A tryptophan sits in a proline-rich loop at one side of this binding site, near strands that carry leucine and valine side chains. The target is a pyridoxamine 5'-phosphate oxidase N-terminal domain-containing protein from Actinomycetota, and the design was a three-helix minibinder of 70 residues.

Target sequence: MALAELQRALDASLAGASPLSKRLFSKGGMDASEVQRFVNRVMGATVATVGPDGRPHAALVLAACDDGTLIFTASPGSALLRNLGLSPAVALTVTAPEHDVTVRGTADRLGQAGELDELVERLHALAKRGRFTPPGWIGELCSVQIEKIFAS

Starting binder: SRQRREIRAALDSHRRQLAHPELLTAEEVTAILLSLIRILSIILEEGYPESVVAEAYELFGAAQKVQDRF

A model of the two together, with the target as the first chain:
């Protein structure tokens, strides 16, 4: 997903929001570029998935935004990955004192981090500009197909 | 530096805790995960040796696996 597509998702989500939400987010919202920098600075997120009994499950994950694509990690054998195998529905929140990003959508499983060298190198370069052997970012990388995103 | 010593101490403490994952409470696992997210942010930004970065990622993955119990 390119930054332009992320920006369209932000705009569409706000356009469809309640009047109260429009007021809250229009005064201090972030654009797509600001969202990307914020996510990459925080590096952590809470991801909610749907368990086999239909109940929510939440887990702390590492997260990044690569050219407008929100990416998170999941440990092999985790409930998070098992839940995604049953339902791709996710919610994701990145929070810091100055900003919040809340996302709802579906997760795509991209594969094992050790098999996605170019992506892993880009993710590390976003935090640390330089060449970096993939360090065993352990587990699977997932991307988010955004249905709704609010950023403030 | 003080930060480097604090990070090393935290990594050592988390490794010791994760060596006995059956003894960890949900609150302790959450604290370890939050600490490791913060540590990763710092060590990647400041260019710590690859071995330290790899250690932090490994511990994060181990903690995530324990998180699954709750």
């Amino acid at each position: 997903m390119a930054l332009a597509e992320l920006q369209r998702a932000l705009d569409a989500s706000l356009a469809g929001a309640s009047p109260l939400s429009k007021r809250l987010f229009s005064k201090g919202g972030m654009d797509a570029s600001e969202v990307q920098r914020f996510v990459n600075r925080v590096m952590g997120a809470t991801v909610a998935t749907v368990g086999p009994d239909g109940r929510p499950h939440a887990a702390l994950v590492l997260a990044a935004c690569d050219d407008g694509t929100l990416i998170f990690t999941a440990s092999p054998g985790s409930a998070l990955l098992r839940n995604l195998g049953l339902s791709p529905a996710v919610a994701l929140t990145v929070t810091a004192p100055e900003h919040d990003v809340t996302v709802r959508g579906t997760a795509d499983r991209l594969g094992q981090a050790g098999e996605l060298d170019e992506l892993v190198e880009r993710l590390h370069a976003l935090a640390k500009r330089g060449r970096f052997t993939p360090p065993g970012w352990i587990g699977e990388l997932c991307s988010v197909q955004i249905e709704k995103i609010f950023a403030s | 530096s003080r930060q480097r010593r604090e990070i090393r101490a935290a990594l050592d403490s988390h490794r010791r805790q994760l060596a006995h994952p059956e003894l960890l409470t949900a609150e302790e696992v959450t604290a370890i995960l939050l600490s490791l997210i913060r540590i990763l942010s710092i060590i990647l930004e400041e260019g710590y040796p690859e071995s330290v970065v790899a250690e932090a990622y490994e511990l994060f993955g181990a903690a995530q696996k324990v998180q699954d119990r709750f």

All structures and outcomes here were computed, and no binding was measured in an experiment.

At the start, the binder's second helix lay against target Met43, Gly44, Leu60 and Leu62. Its third helix ran from target Phe132 and Trp137, across the strands, to Ala79. A script chose the mutations, applying each pair to the running best.

## Trial 1: T30I and S41E

Both mutations fell in helix 2, where Thr30 grazed target Leu60 and Ser41 lightly touched target Arg41 and Met43. The variant ranked lower than the starting design and was dropped. Its placement on the target was uncertain, so no contacts could explain the loss.

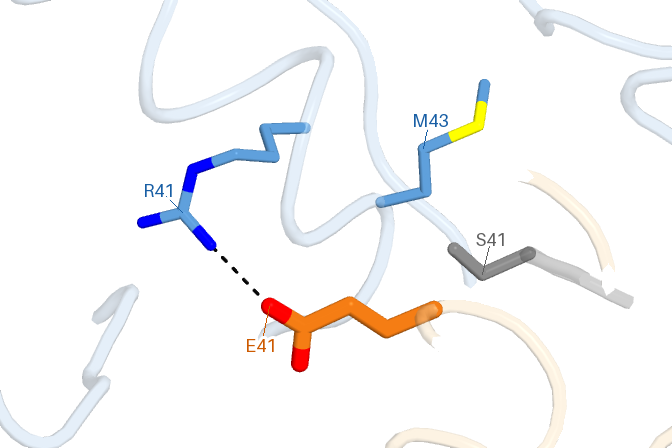
S41E beside target Arg41 and Met43, with the old side chain in gray, the new one in orange and target residues in blue. Each close-up shows one of several predicted models, with close polar atoms joined by dashes; the discussion ignores those that don't recur across predictions.

## Trial 2: I37Y and F60L

The binder's Ile37, in helix 2, rested on target Gly44, while its Phe60, in helix 3, covered target Val61 and Leu62. The calculation strongly disfavored this pair and gave no reliable binding arrangement. Tyrosine may have been too bulky against the glycine, or leucine too small to replace the ring.

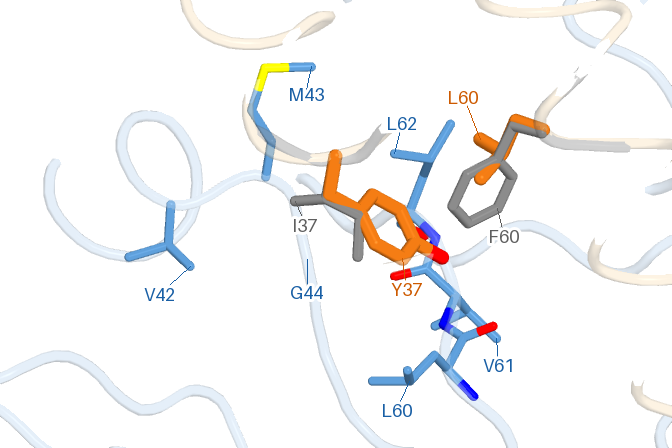
I37Y and F60L, laid onto the earlier design's pose, near target Gly44, Val61 and Leu62.

## Trial 3: I43L and K65P

Ile43 in helix 2 had no consistent contact with the target, and Lys65, late in helix 3, only brushed target Ser75. This variant ranked higher and became the running best.

The new Leu43 also lacked a steady partner, but Pro65 settled against target Ser75. Binder Gln64 gained a hydrogen bond to the backbone of target Thr73, and binder Glu50 reached target Pro134. Proline usually disrupts a helix, but this close to the end, a local bend may have improved the fit. Neither mutation was tested alone.

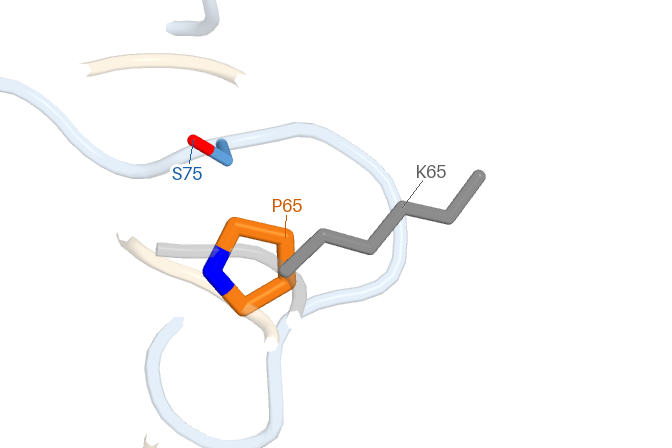
K65P next to target Ser75.

## Trial 4: L40Y and Y57N

Leu40 in helix 2 lay against target Met43 and Leu62, and Tyr57 in helix 3 against target Leu62, Gly136 and Trp137. Replacing them was expected to reduce affinity sharply.

Both new side chains hydrogen-bonded to target Trp137, and Tyr40 kept the leucine's partners, but Asn57 no longer reached Leu62. The polar bonds probably could not make up for removing a large ring from a hydrophobic surface, though crowding at binder position 40 may also have contributed.

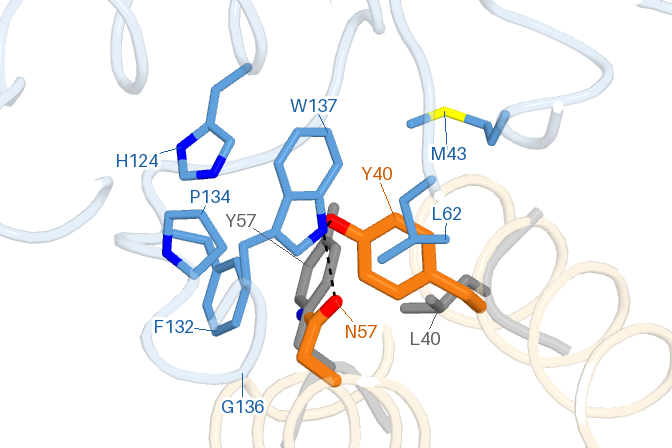
Y57N and L40Y among target residues including Met43, Leu62, Gly136 and Trp137.

## Trial 5: Y57H and F60W

Two aromatic residues of helix 3 changed together: Tyr57, which met target Leu62, Gly136 and Trp137, and Phe60, which met target Val61 and Leu62. The result ranked far lower than the running best and could not be placed with confidence. Histidine is smaller and more polar than tyrosine, and tryptophan is larger than phenylalanine, so either could have spoiled the fit around Leu62.

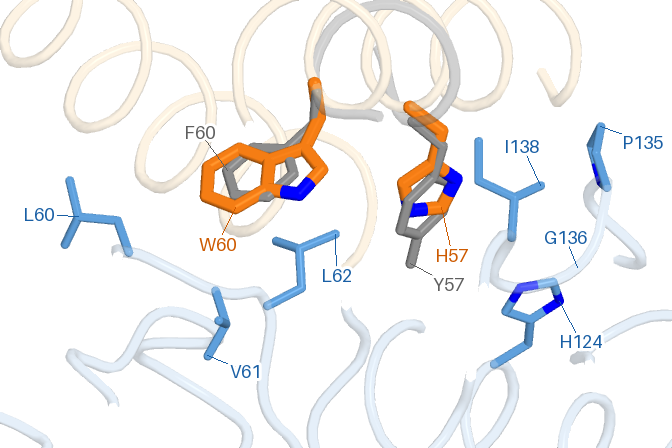
Y57H and F60W with target residues including Val61, Leu62, His124 and Gly136.

## Trial 6: L44N and Y57F

Leu44 in helix 2 touched target Met43, Ala127 and Lys128, while binder Tyr57 still sat against target Leu62, Gly136 and Trp137. The calculation favored the pair, and both mutations were carried forward.

Phe57 kept the tyrosine's partners, suggesting that the ring mattered and the hydroxyl was dispensable. Asn44 stayed on target Met43 and Ala127 and traded Lys128 for Phe132, while binder Glu50 lost target Pro134. The contacts did not reveal which mutation produced the gain.

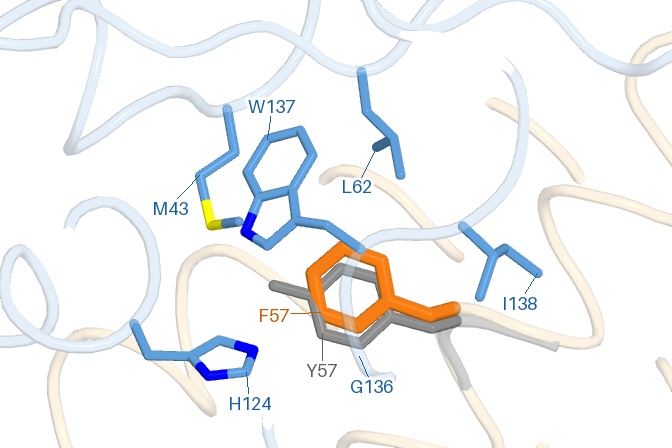
Y57F with target Leu62, Gly136, Trp137 and their neighbors.

## Trial 7: L43Q and E46K

Near the end of helix 2, Leu43 skimmed target Phe132 and Glu46 just reached target Arg129. The variant was expected to be a weaker binder and was set aside.

Gln43 made only glancing contact with target Met43 and Ala127, Lys46 had no lasting partner, and binder Asn44 slipped off Met43. That lost packing may have mattered, as may placing a positive charge near an arginine.

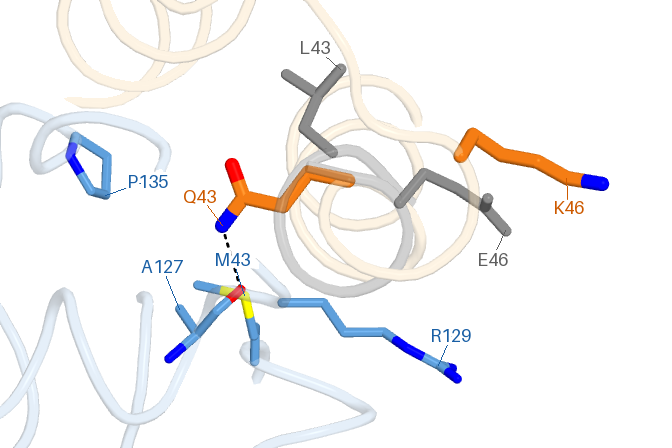
L43Q and E46K with target Met43, Ala127, Arg129 and Pro135.

## Trial 8: E50D and F57S

In helix 3, Glu50 leaned on target Thr133, and Phe57 on target Leu62, Gly136 and Trp137. With both side chains shortened, the design ranked lower.

Asp50 only grazed target Thr133 and Pro135. Ser57 gave up the ring's packing for a faint contact with target Ile138. Uncovering the hydrophobic patch seemed the likelier cost.

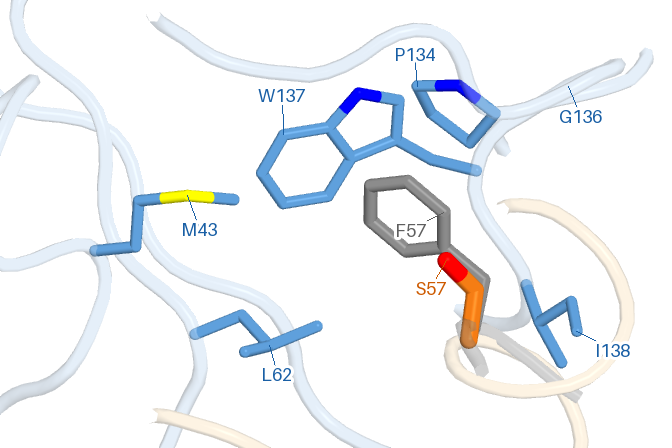
F57S near target residues including Leu62, Trp137 and Ile138.

## Trial 9: T30N and E50A

Binder Thr30 sat at the fringe of target Leu60, and binder Glu50 rested against target Thr133. This variant ranked about level with the running best, which was retained.

Asn30 and Ala50 made the same contacts as the residues they replaced. At this stage, a methyl group seemed enough at position 50, with little need for the glutamate's charge.

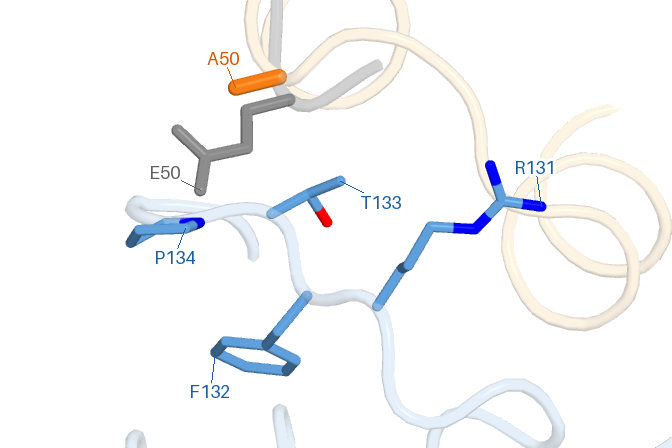
E50A beside target Arg131, Phe132, Thr133 and Pro134.

## Trial 10: E46I and E50Q

These mutations removed two negative charges from the binder: Glu46, at the edge of target Arg129, and Glu50, against target Thr133. Together they were strongly disfavored by the calculation.

Ile46 found no steady partner, and Gln50 shifted to target Phe132. Binder Phe57 lost target Gly136, although binder Asp68 gained a hydrogen bond to target His57. Since Glu50 had been replaceable in the previous trial, the cause may have been the change at position 46, or losing both acids beside a positively charged loop.

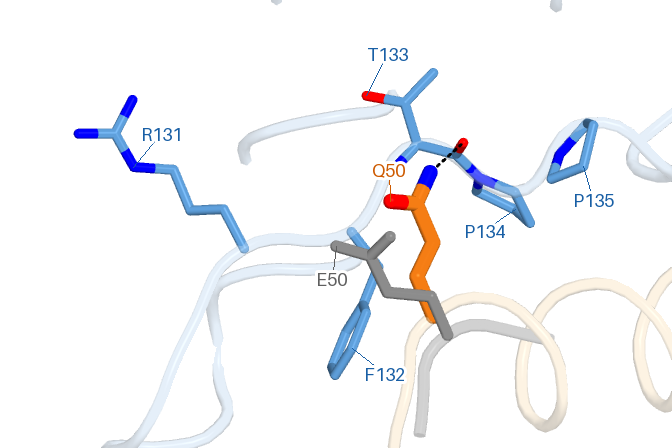
E50Q alongside the target loop from Arg131 to Pro135.

## Trial 11: F57E and Q64N

Binder Phe57 covered target Leu62, Gly136 and Trp137. Farther along helix 3, Gln64 hydrogen-bonded to the target backbone at Leu60, Thr73 and Ser75, and to the Ser75 side chain. The variant was expected to be a much weaker binder, and no dependable pose emerged.

Glutamate would put a charge on a hydrophobic patch, and asparagine, one carbon shorter than glutamine, might fall short of those backbone partners. Either could have accounted for the drop.

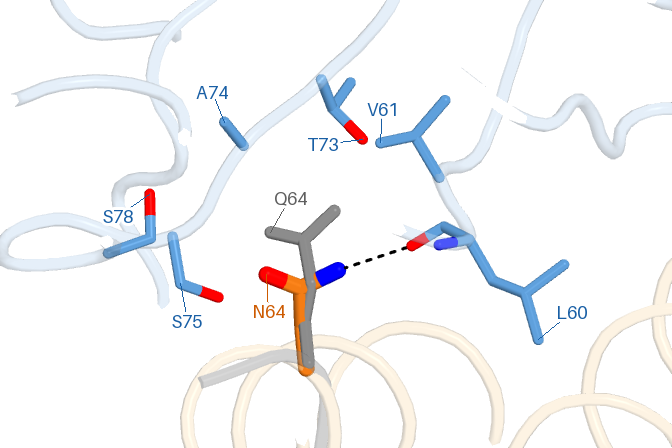
Q64N with target residues including Leu60, Thr73 and Ser75.

## Trial 12: L40I and E45D

In helix 2, Leu40 nestled against target Met43 and Leu62, and Glu45 formed a salt bridge with target Lys128. The pair ranked far lower, although both changes were chemically conservative.

Ile40 kept the same partners, Asp45 exchanged the salt bridge for a backbone hydrogen bond with target Arg131, and binder Phe57 picked up target Pro135. The lost bridge may have mattered. Both new residues also tend to form helices less readily than the originals.

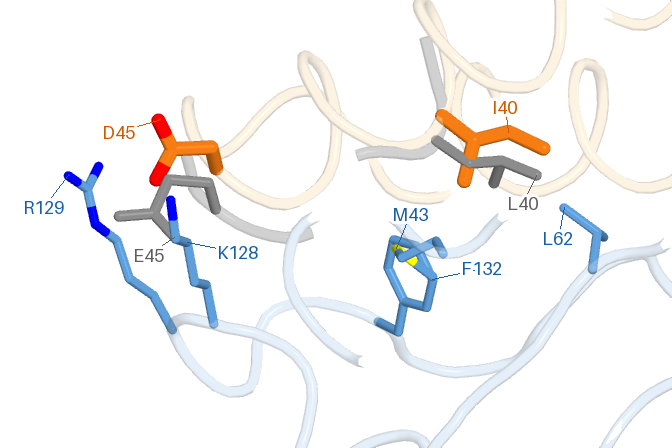
L40I and E45D near target Met43, Leu62, Lys128, Arg129 and Phe132.

## Trial 13: R8Q and V53F

Arg8 in helix 1 had no regular contact with the target, while Val53 in helix 3 touched target Phe132. These mutations were expected to enhance affinity, and the variant became the running best.

Phe53 spread across target Met43, Gly130 and Arg131, and binder Phe57 gained target Phe132 while leaving Gly136. Gln8 made no steady contact. The larger ring plausibly filled space between Met43 and the loop, though its effect was not separated from that of R8Q here.

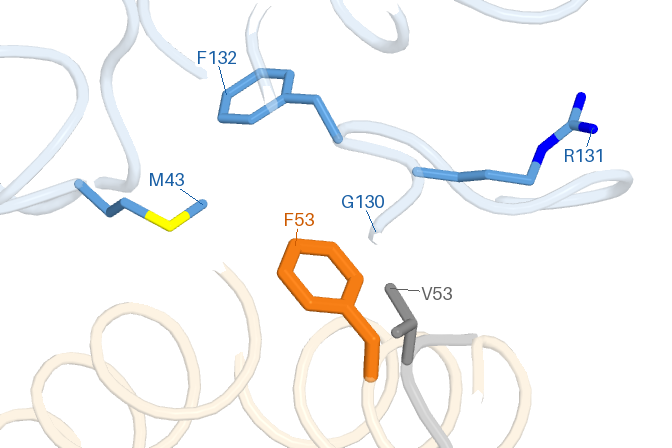
V53F among target Met43, Gly130, Arg131 and Phe132.

## Trial 14: E50D and F57G

Binder Glu50 now lay along target Arg131 and formed a salt bridge with it. Binder Phe57 was surrounded by target Leu62, Phe132, Thr133, Pro134 and Trp137. The calculation disfavored the replacements by a wide margin.

Asp50 kept the salt bridge without the packing, and Gly57 scarcely reached Pro134 and Trp137. Glycine probably left a hollow in the interface and may have loosened the helix too.

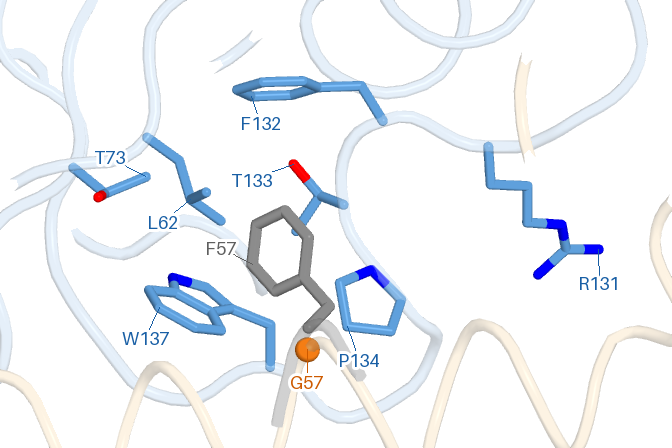
F57G with target residues including Leu62, Phe132, Pro134 and Trp137.

## Trial 15: L33E and A54S

Leu33 in helix 2 pressed against target Leu60, and Ala54 in helix 3 against target Pro134. Making both polar was expected to reduce affinity greatly.

Glu33 stayed on Leu60, while Ser54 only brushed target Pro134 and Gly136. Contacts also shifted elsewhere: binder Ile37 gained target Leu60, and binder Phe57 traded Phe132 for Gly136. Binder Gln64 lost its bond to target Thr73, and binder Gln67 left target Ala59. The leucine and proline surfaces probably suited nonpolar partners better.

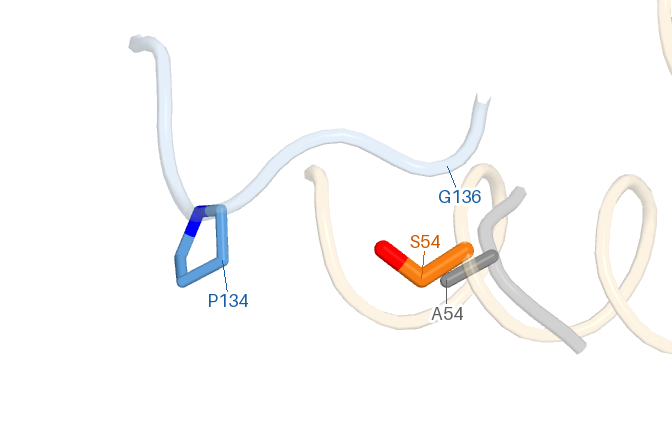
A54S beside target Pro134 and Gly136.

## Trial 16: F53L and E58P

Binder Phe53 spanned target Met43, Gly130 and Arg131, while Glu58, in the middle of helix 3, lightly touched target Pro134, Pro135 and Trp137. This design ranked lower than the running best.

Leu53 held no steady contact. Pro58 met target Ile138, and binder Phe57 and Gln64 gained target Gly136 and Ala74, respectively. Those additions apparently did not offset the missing ring, the strain of a mid-helix proline, or both.

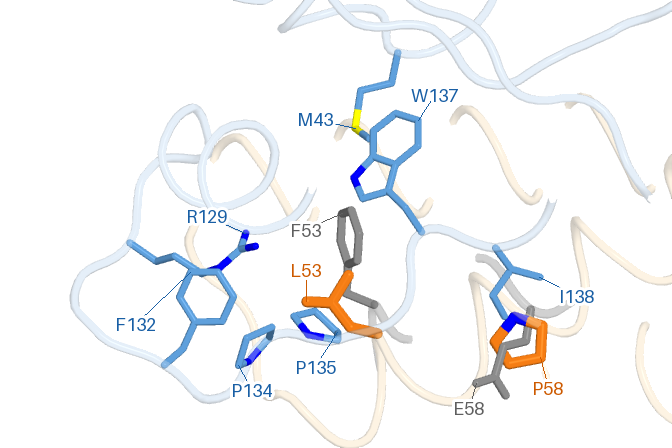
F53L and E58P with target residues including Met43, Pro134, Trp137 and Ile138.

## Trial 17: L34E and F53V

Leu34 in helix 2 rested on target Leu60, and binder Phe53 on target Met43, Gly130 and Arg131. The variant was expected to be a weaker binder.

Glu34 kept only a marginal contact with Leu60, Val53 returned to target Phe132, and binder Gln64 gained target Ala74. The result fitted a preference for a large ring at position 53, although putting a charge beside Leu60 could also have explained it.

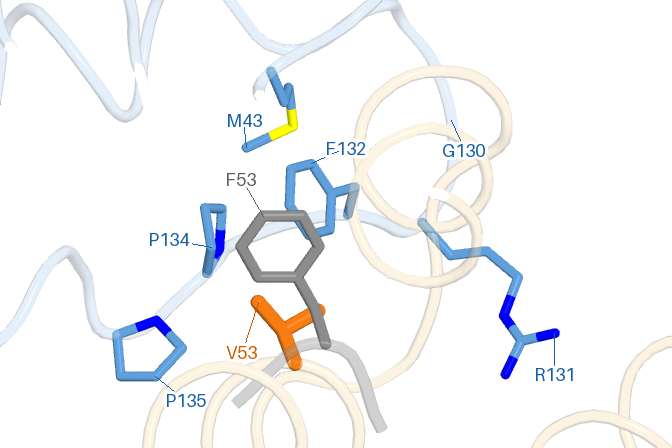
F53V near target residues including Met43, Gly130, Arg131 and Phe132.

## The final design

The overall best came from trial 13 and carried R8Q, I43L, L44N, V53F, Y57F and K65P. It ranked far higher than the starting design, and its interface was predicted with confidence.

Final binder: SRQRREIQAALDSHRRQLAHPELLTAEEVTAILLSLIRILSILNEEGYPESVFAEAFELFGAAQPVQDRF

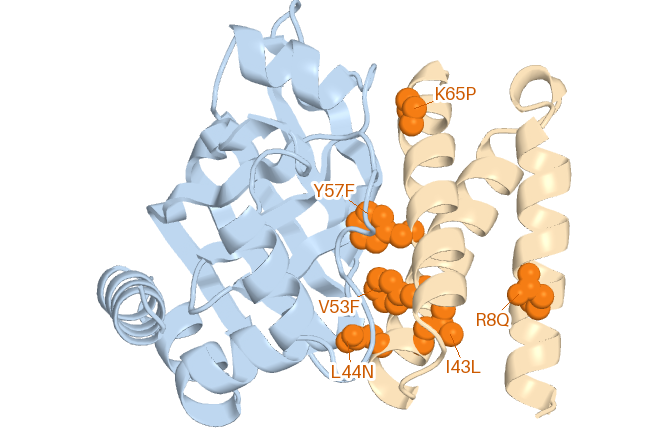
The final complex, with the target in pale blue, the binder in pale orange and side chains that differ from the start as orange spheres.

## What this target wants

Because mutations came in pairs, preferences at single positions remain inferences. The predictions favored a hydrophobic, aromatic face on the binder's third helix: Phe53 against target Met43, Gly130 and Arg131, Phe57 between target Leu62 and the Trp137 loop, and Phe60 over target Leu60, Val61 and Leu62. Small, nonpolar Ala54 fitted against target Pro134. From helix 2, the favored design supplied aliphatic side chains, with Leu33 and Leu34 on target Leu60, Ile37 on Gly44, and Leu40 on Met43 and Leu62.

Around that core, it kept polar side chains with enough reach. Binder Gln64, Gln67 and Asp68 hydrogen-bonded to the target backbone, and glutamates at binder positions 45, 46 and 50 lay near the basic loop from Lys128 to Arg131.

The calculation disfavored variants that put small or polar residues at binder position 57, shrank Phe53, replaced Leu40 or Phe60, shortened Gln64, set acids against target Leu60, or removed both Glu46 and Glu50.